The target is an RNA polymerase sigma-70 factor (Sigma-E family) from Actinomycetes: MRGELEEAFRAMAATEMAPLRRFARSLTRDPHRADDLVQTALERMYMAWPRTHAVTDPGAYLRTVVVRLAVSESRRPWRREYSTDALPEQPYETGGASATRLDLTRALAVLTVKQRALVVLRYIEDRSVAEVAEVLGVSQGTVKRQCADAVAKLRRVLGNDFLDDPPEDRGSSRTATAVPQSPSGGNR

The starting design is a 64-residue, three-helix minibinder: MSLVERARRVKEELREEVRRGELHPDMVPPIFAYLIHEAREAGDEEAVREIDRILDELLDEIDR

Predicted starting complex, target first:
Amino acid sequence: MRGELEEAFRAMAATEMAPLRRFARSLTRDPHRADDLVQTALERMYMAWPRTHAVTDPGAYLRTVVVRLAVSESRRPWRREYSTDALPEQPYETGGASATRLDLTRALAVLTVKQRALVVLRYIEDRSVAEVAEVLGVSQGTVKRQCADAVAKLRRVLGNDFLDDPPEDRGSSRTATAVPQSPSGGNR
Amino acid sequence: MSLVERARRVKEELREEVRRGELHPDMVPPIFAYLIHEAREAGDEEAVREIDRILDELLDEIDR
């Protein structure tokens, strides 16, 4: 690949490098691994560039490769590589805020790479359901379900601990989701 | 408690859990994606920007 196609590839790579690196870092906190994902995705794009440059969204293609590589490596338990000398579990009480925090943190550790990519693409990158479906190679219905599942897990960890009983300032709500579903306490 | 104040508390707790090996650091961006989602649903664009900044601070701290 030489000449105008190579110049076009270099211009695309210059535009996409920083956003792609941020995306890769959002899937893995190992900076060497994040750089390897970016490099591999760009190499694959380069090899495919003569066939795809006119018809492919490069940002979506590059993110697809990064996710596929990250999924392929996720079969190893990530926890062993980061916590080999961890202290024994901390004391906690069942049914308290402390017990809830510890148990729910462990539950968050089981979000799949795809679910992590989903919520990052949807909410940090603010991409539409259709754009995320294209990146992940799944239906829009699958994106909606998987995103809802991931959000429900995240809400249970964060909402229960940091949302006290109903806040008093919900009166500016325009959505139905914050409506009191039933008065607690049974008295009205 | 404002969404920004909540994100600051979450930042401090997650930094400690990652340091202790109780939370894999790959979970930090998804947790903040949820917080940004909440701020966007509330229509609070300033909170969205501030929570995104808090995420970047946390990521830099745990990369050290």

The site combines a hydrophobic surface, including target Leu108, Val119, Tyr123, Ile124 and Leu158, with charged residues such as Arg29, Arg116 and Asp126. Binder helix 2 lies across it, flanked by helices 1 and 3. All structures and binding outcomes are predictions, and none is measured. Each mutant is built from and compared with the reference, the best design so far.

## L23I and R40K

The L23I/R40K mutant is predicted to bind far less strongly than the starting design. Binder Leu23 originally rests on target Thr105, while binder Arg40 bonds to target Asp126 and the Tyr123 backbone. The mutant cannot be placed reliably, so contacts cannot explain the loss.

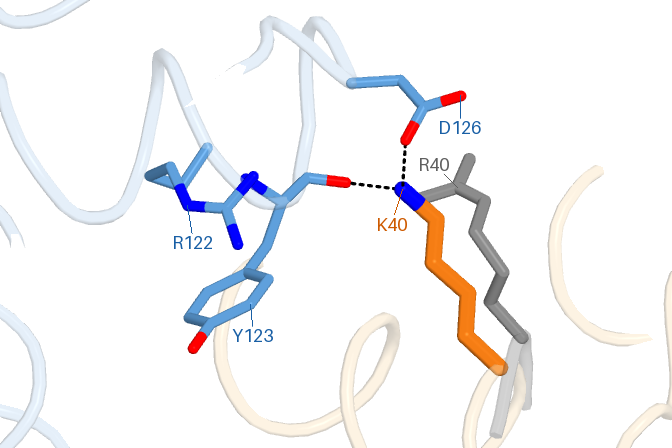
R40K is shown near target Arg122, Tyr123 and Asp126, with the old side chain gray, the new one orange and the target blue. Only one of the repeated predictions is pictured each time, with dashes for its possible hydrogen bonds; only those that persist from model to model count as bonds in the text.

## V10I and D52K

V10I with D52K is expected to render the binder more potent, and this mutant becomes the reference. The pose shifts, and binder position 52 in helix 3 trades a salt bridge with target Arg22 for packing and a backbone hydrogen bond at target Ile124. Binder Ile10 makes no stable contact, though neither mutation is tested alone.

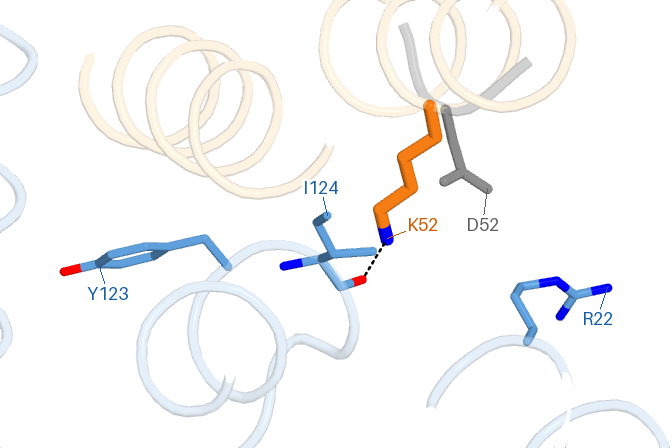
D52K is shown with target Arg22, Tyr123 and Ile124.

## R6Y and Y34W

In the modelled complex, R6Y/Y34W is a strongly affinity-reducing change. Binder position 6 still touches target Phe162, but binder Trp34 keeps only Leu154 and Arg155 of the tyrosine's target partners, losing Val151 and Leu158. The larger ring may fit this patch poorly.

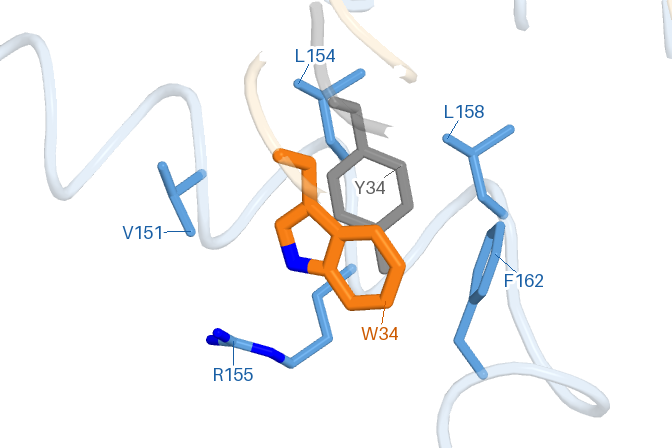
Y34W is shown with target Val151, Leu154, Arg155 and Leu158.

## E17I and A33P

Once E17I and A33P are made, the binder is predicted to grip far more loosely. Binder position 17 loses only glancing contacts. Binder Pro33 retains target Val119 and Ile124 and adds Tyr123, but proline lacks a backbone amide hydrogen and may distort helix 2.

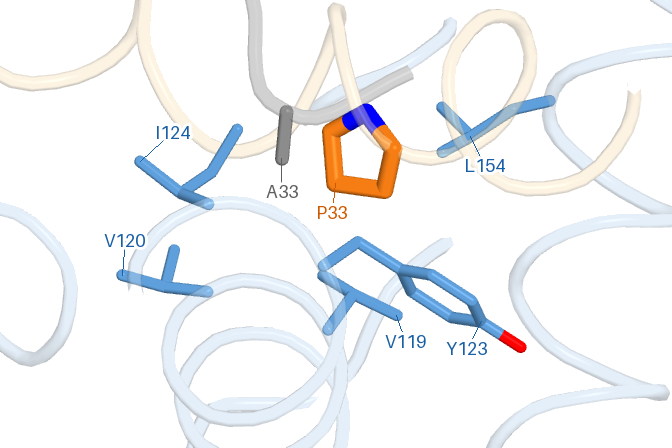
A33P is shown with target Val119, Tyr123 and Ile124.

## M27Q and R40K

Here M27Q with R40K sharply lowers computed binding. Binder Gln27 sets a polar amide against target Leu108, probably a poorer match than methionine. Binder Lys40 keeps the salt bridge to target Asp126 but loses arginine's hydrogen bond to the target Tyr123 backbone.

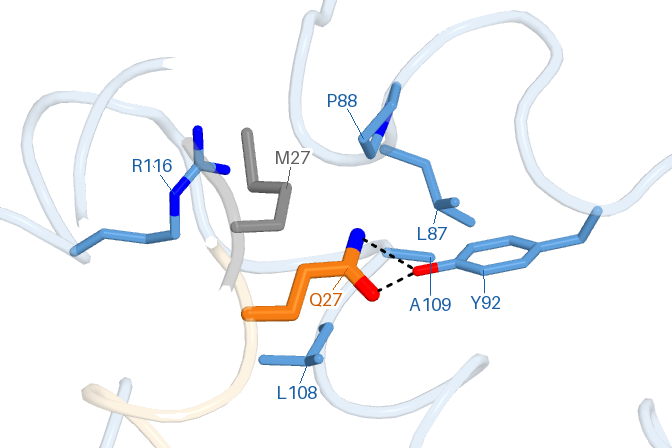
M27Q is shown with target Leu108, Ala109 and Arg116.

## R6E and R40E

R6E/R40E gives a large predicted affinity loss. In the reference, binder Arg6 lies against target Phe162 and binder Arg40 pairs with target Asp126. Glutamate could repel that aspartate, but the mutant's position is too uncertain to confirm this.

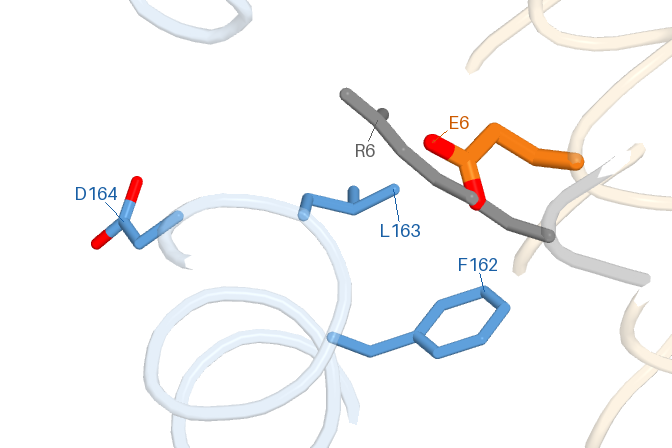
R6E is shown with target Phe162, Leu163 and Asp164.

## A33L and R40I

The A33L/R40I mutant is predicted to bind much more weakly than the reference. No dependable binding arrangement emerges. Leucine may be too large where binder Ala33 meets target Val119 and Ile124, and isoleucine cannot form the salt bridge to target Asp126.

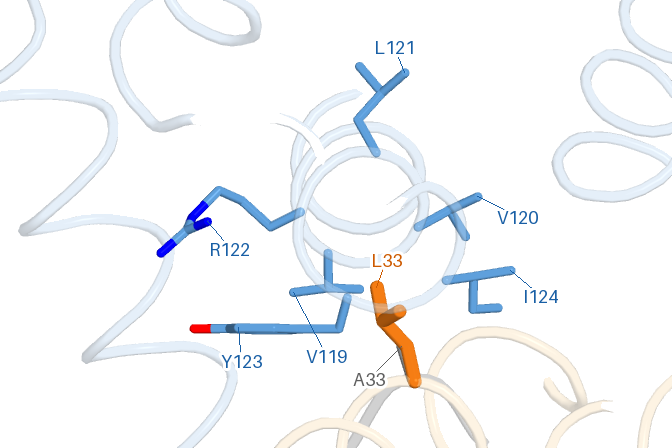
A33L is laid onto the earlier design's pose, near target Val119, Tyr123 and Ile124.

## E13R and H37Y

E13R with H37Y is expected to make the binder more potent, and both mutations are carried forward. Binder Glu13 had no stable contact, whereas Arg13 packs against target Phe162 and hydrogen-bonds to the backbone there and at Asp165. Binder Tyr37 keeps histidine's partners, target Tyr123 and Val151. In the shifted pose, binder Arg9 and Ile10 also reach target Leu163, suggesting that the pair seats helix 1 better.

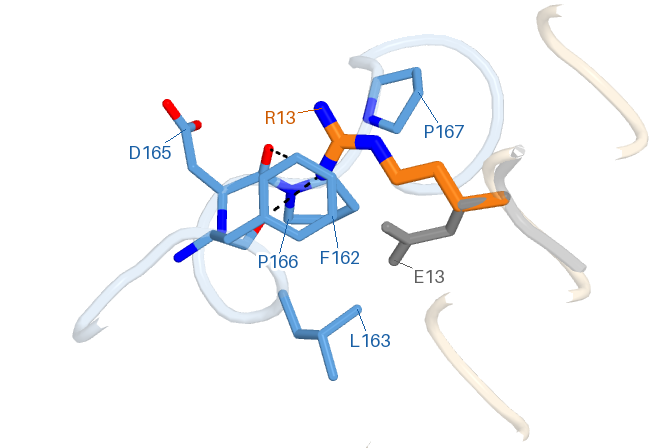
E13R is shown near target Phe162, Leu163 and Asp165, with the old binder laid onto the new pose.

## P29W and I31F

P29W/I31F greatly reduces modelled affinity. In helix 2, binder Trp29 reaches beyond target Ser26 into the hydrophobic surface, and binder Phe31 exchanges target Leu108 for Leu104 and Phe162. Despite the wider contact, the bulky rings may displace the helix: the pose shifts and binder Arg40 approaches the like-charged target Arg122.

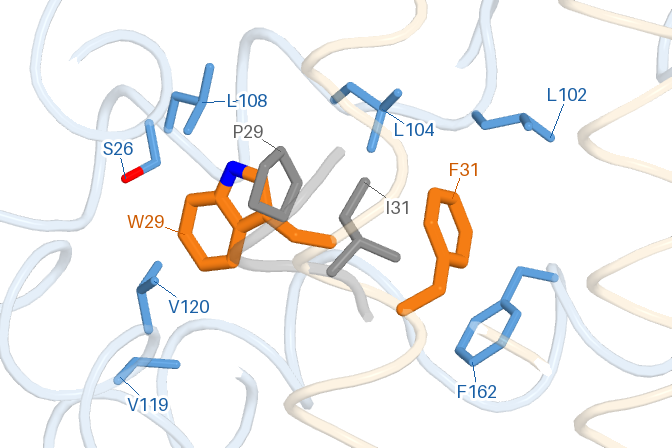
P29W and I31F are shown with target Ser26, Leu104, Leu108 and Phe162.

## R20S and M27Y

With R20S and M27Y, the binder is predicted to grip more tightly, making this the new reference. Binder Ser20 removes a positive charge near target Arg101. Binder Tyr27 keeps methionine's contacts with target Leu108 and Arg116 and adds Ala109. Reduced repulsion, broader packing or both could account for the gain.

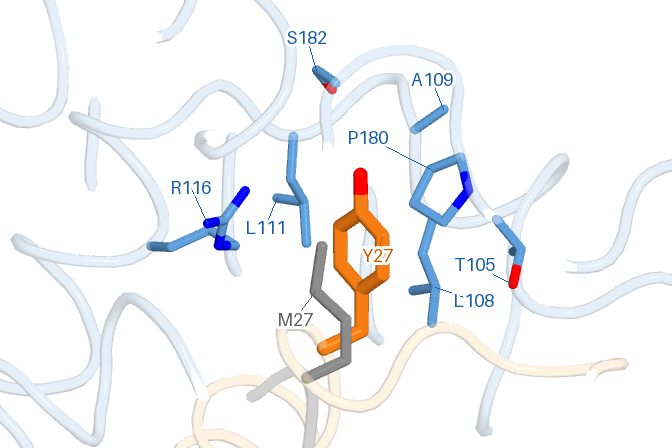
M27Y is shown with target Leu108, Ala109 and Arg116.

## E22Y and L59E

Here E22Y with L59E keeps computed binding about steady, and the reference is retained. Binder loop position 22 gives up a salt bridge to target Arg101 and a hydrogen bond to target Thr105, while binder Glu59 gains a salt bridge to target Arg29. These effects may cancel.

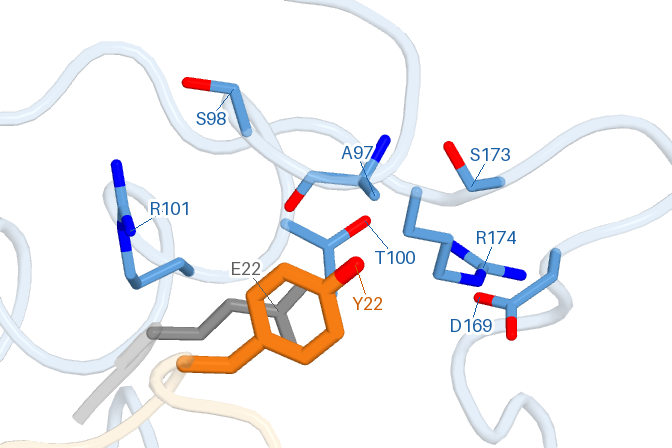
E22Y is shown with target Thr100 and Arg101.

## R13K and P25V

R13K/P25V gives a predicted affinity loss. Binder Lys13 still touches target Phe162 but lacks arginine's hydrogen bond to its backbone. Binder Val25 preserves contact with target Arg29, although proline may better suit the start of helix 2.

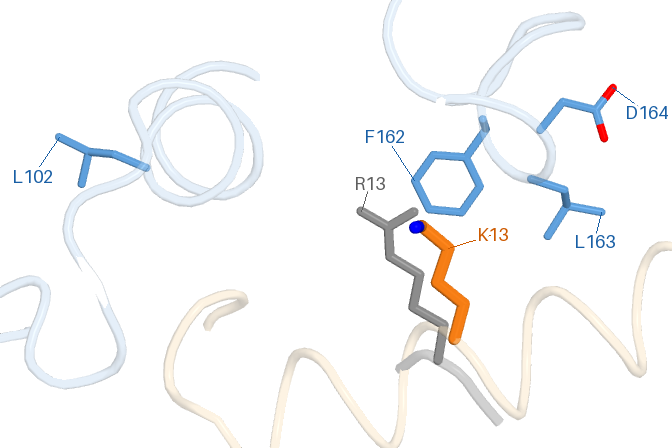
R13K is shown with target Phe162, Leu163 and Asp164.

## H24V and I36V

The H24V/I36V mutant is predicted to bind less strongly than the reference. The shorter binder Val36 no longer reaches target Ile124. In the binder loop, Val24 now touches target Arg29, which loses its contacts with binder Pro25, Leu59 and Asp63, probably a poor exchange.

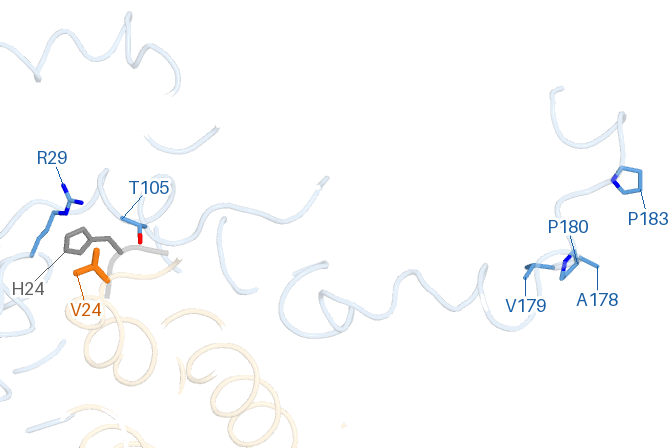
H24V is shown with target Arg29 and Thr105.

## R9L and H24L

R9L with H24L is expected to leave the binder less potent. Binder Leu9 retains contact with target Leu163. Binder Leu24 meets target Arg29, while binder Pro25, Asp26 and Leu59 lose contacts with it, again suggesting that an aliphatic residue here disturbs the arginine's surroundings.

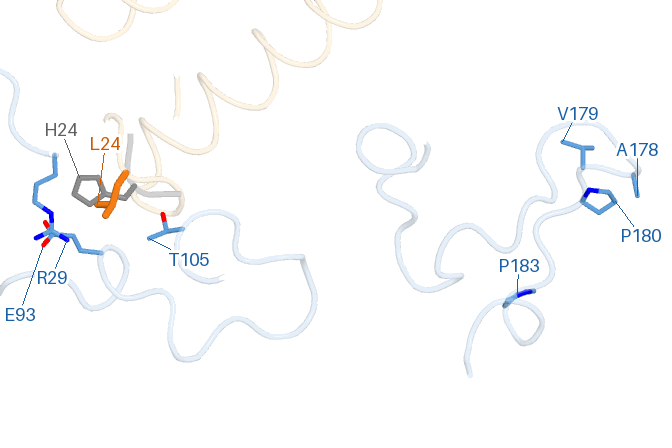
H24L is shown with target Arg29, Glu93 and Thr105.

## R6V and G21I

R6V/G21I is a strongly affinity-reducing change in the modelled complex. Binder Val6 lies against target Phe162 and Leu163 but cannot replace arginine's hydrogen bonds to the target backbone at Leu158 and Gly159. Binder Ile21, like glycine, makes no lasting contact, but may strain the loop.

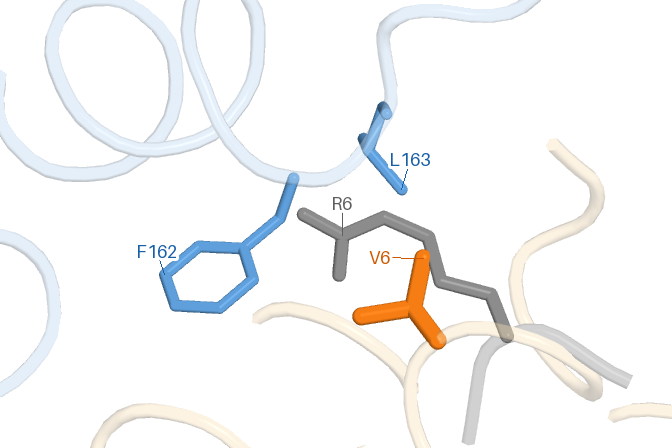
R6V is shown near target Phe162 and Leu163, with the old binder laid onto the new pose.

## R13E and Y27M

Once R13E and Y27M restore two starting residues, the binder is predicted to grip far more loosely. Binder Glu13 loses the hydrogen bond to target Phe162, and binder Met27 only grazes target Leu108 and Arg116. This supports the value of binder Arg13 and Tyr27 as a pair, without separating them.

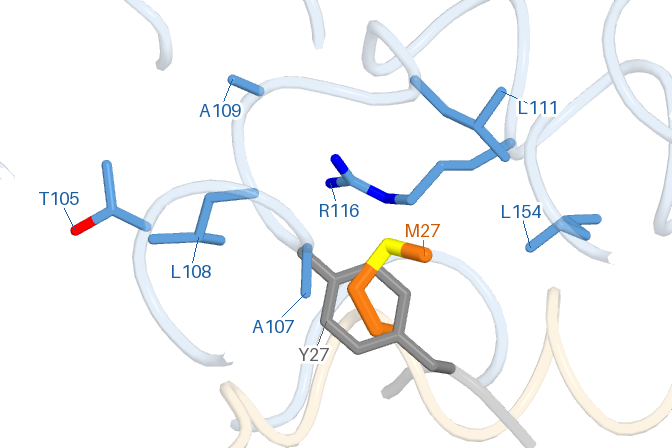
Y27M is shown with target Leu108, Ala109 and Arg116.

## Final design and target preferences

The best design carries V10I, E13R, R20S, M27Y, H37Y and D52K, and is predicted to bind far better than the start, with a confidently modelled interface: MSLVERARRIKERLREEVRSGELHPDYVPPIFAYLIYEAREAGDEEAVREIKRILDELLDEIDR

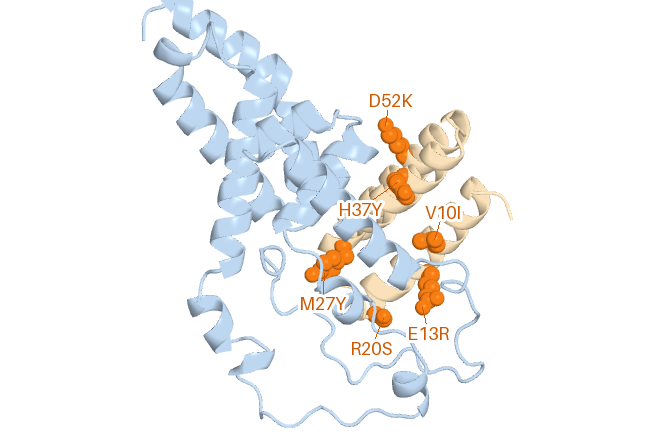
The final complex is shown with the target pale blue, the binder pale orange and side chains that differ from the start as orange spheres.

Because every mutant pairs two mutations, preferences at single positions are inferences. The predictions favor a closely fitting hydrophobic face on binder helix 2: Tyr27 and Ile31 against target Leu108, a small Ala33 against target Val119, Tyr34 across target Val151, Leu154 and Leu158, and Ile36 and Tyr37 against target Tyr123.

Around this core, they favor long basic side chains that reach the target backbone: binder Arg6 at target Leu158 and Gly159, binder Arg13 at target Phe162, and binder Lys52 at target Ile124. Binder Arg40 and Lys52 pair with target Asp126, and binder Asp63 with target Arg25 and Arg29.

In the binder, the predictions argue against extra bulk at positions 29, 31, 33 and 34, proline at 33, glutamine at 27, aliphatic residues at 24, and replacing Arg6, Arg13 or Arg40. At 13 and 40, even lysine appears to be a poor substitute, keeping the charge but missing hydrogen bonds to the target backbone.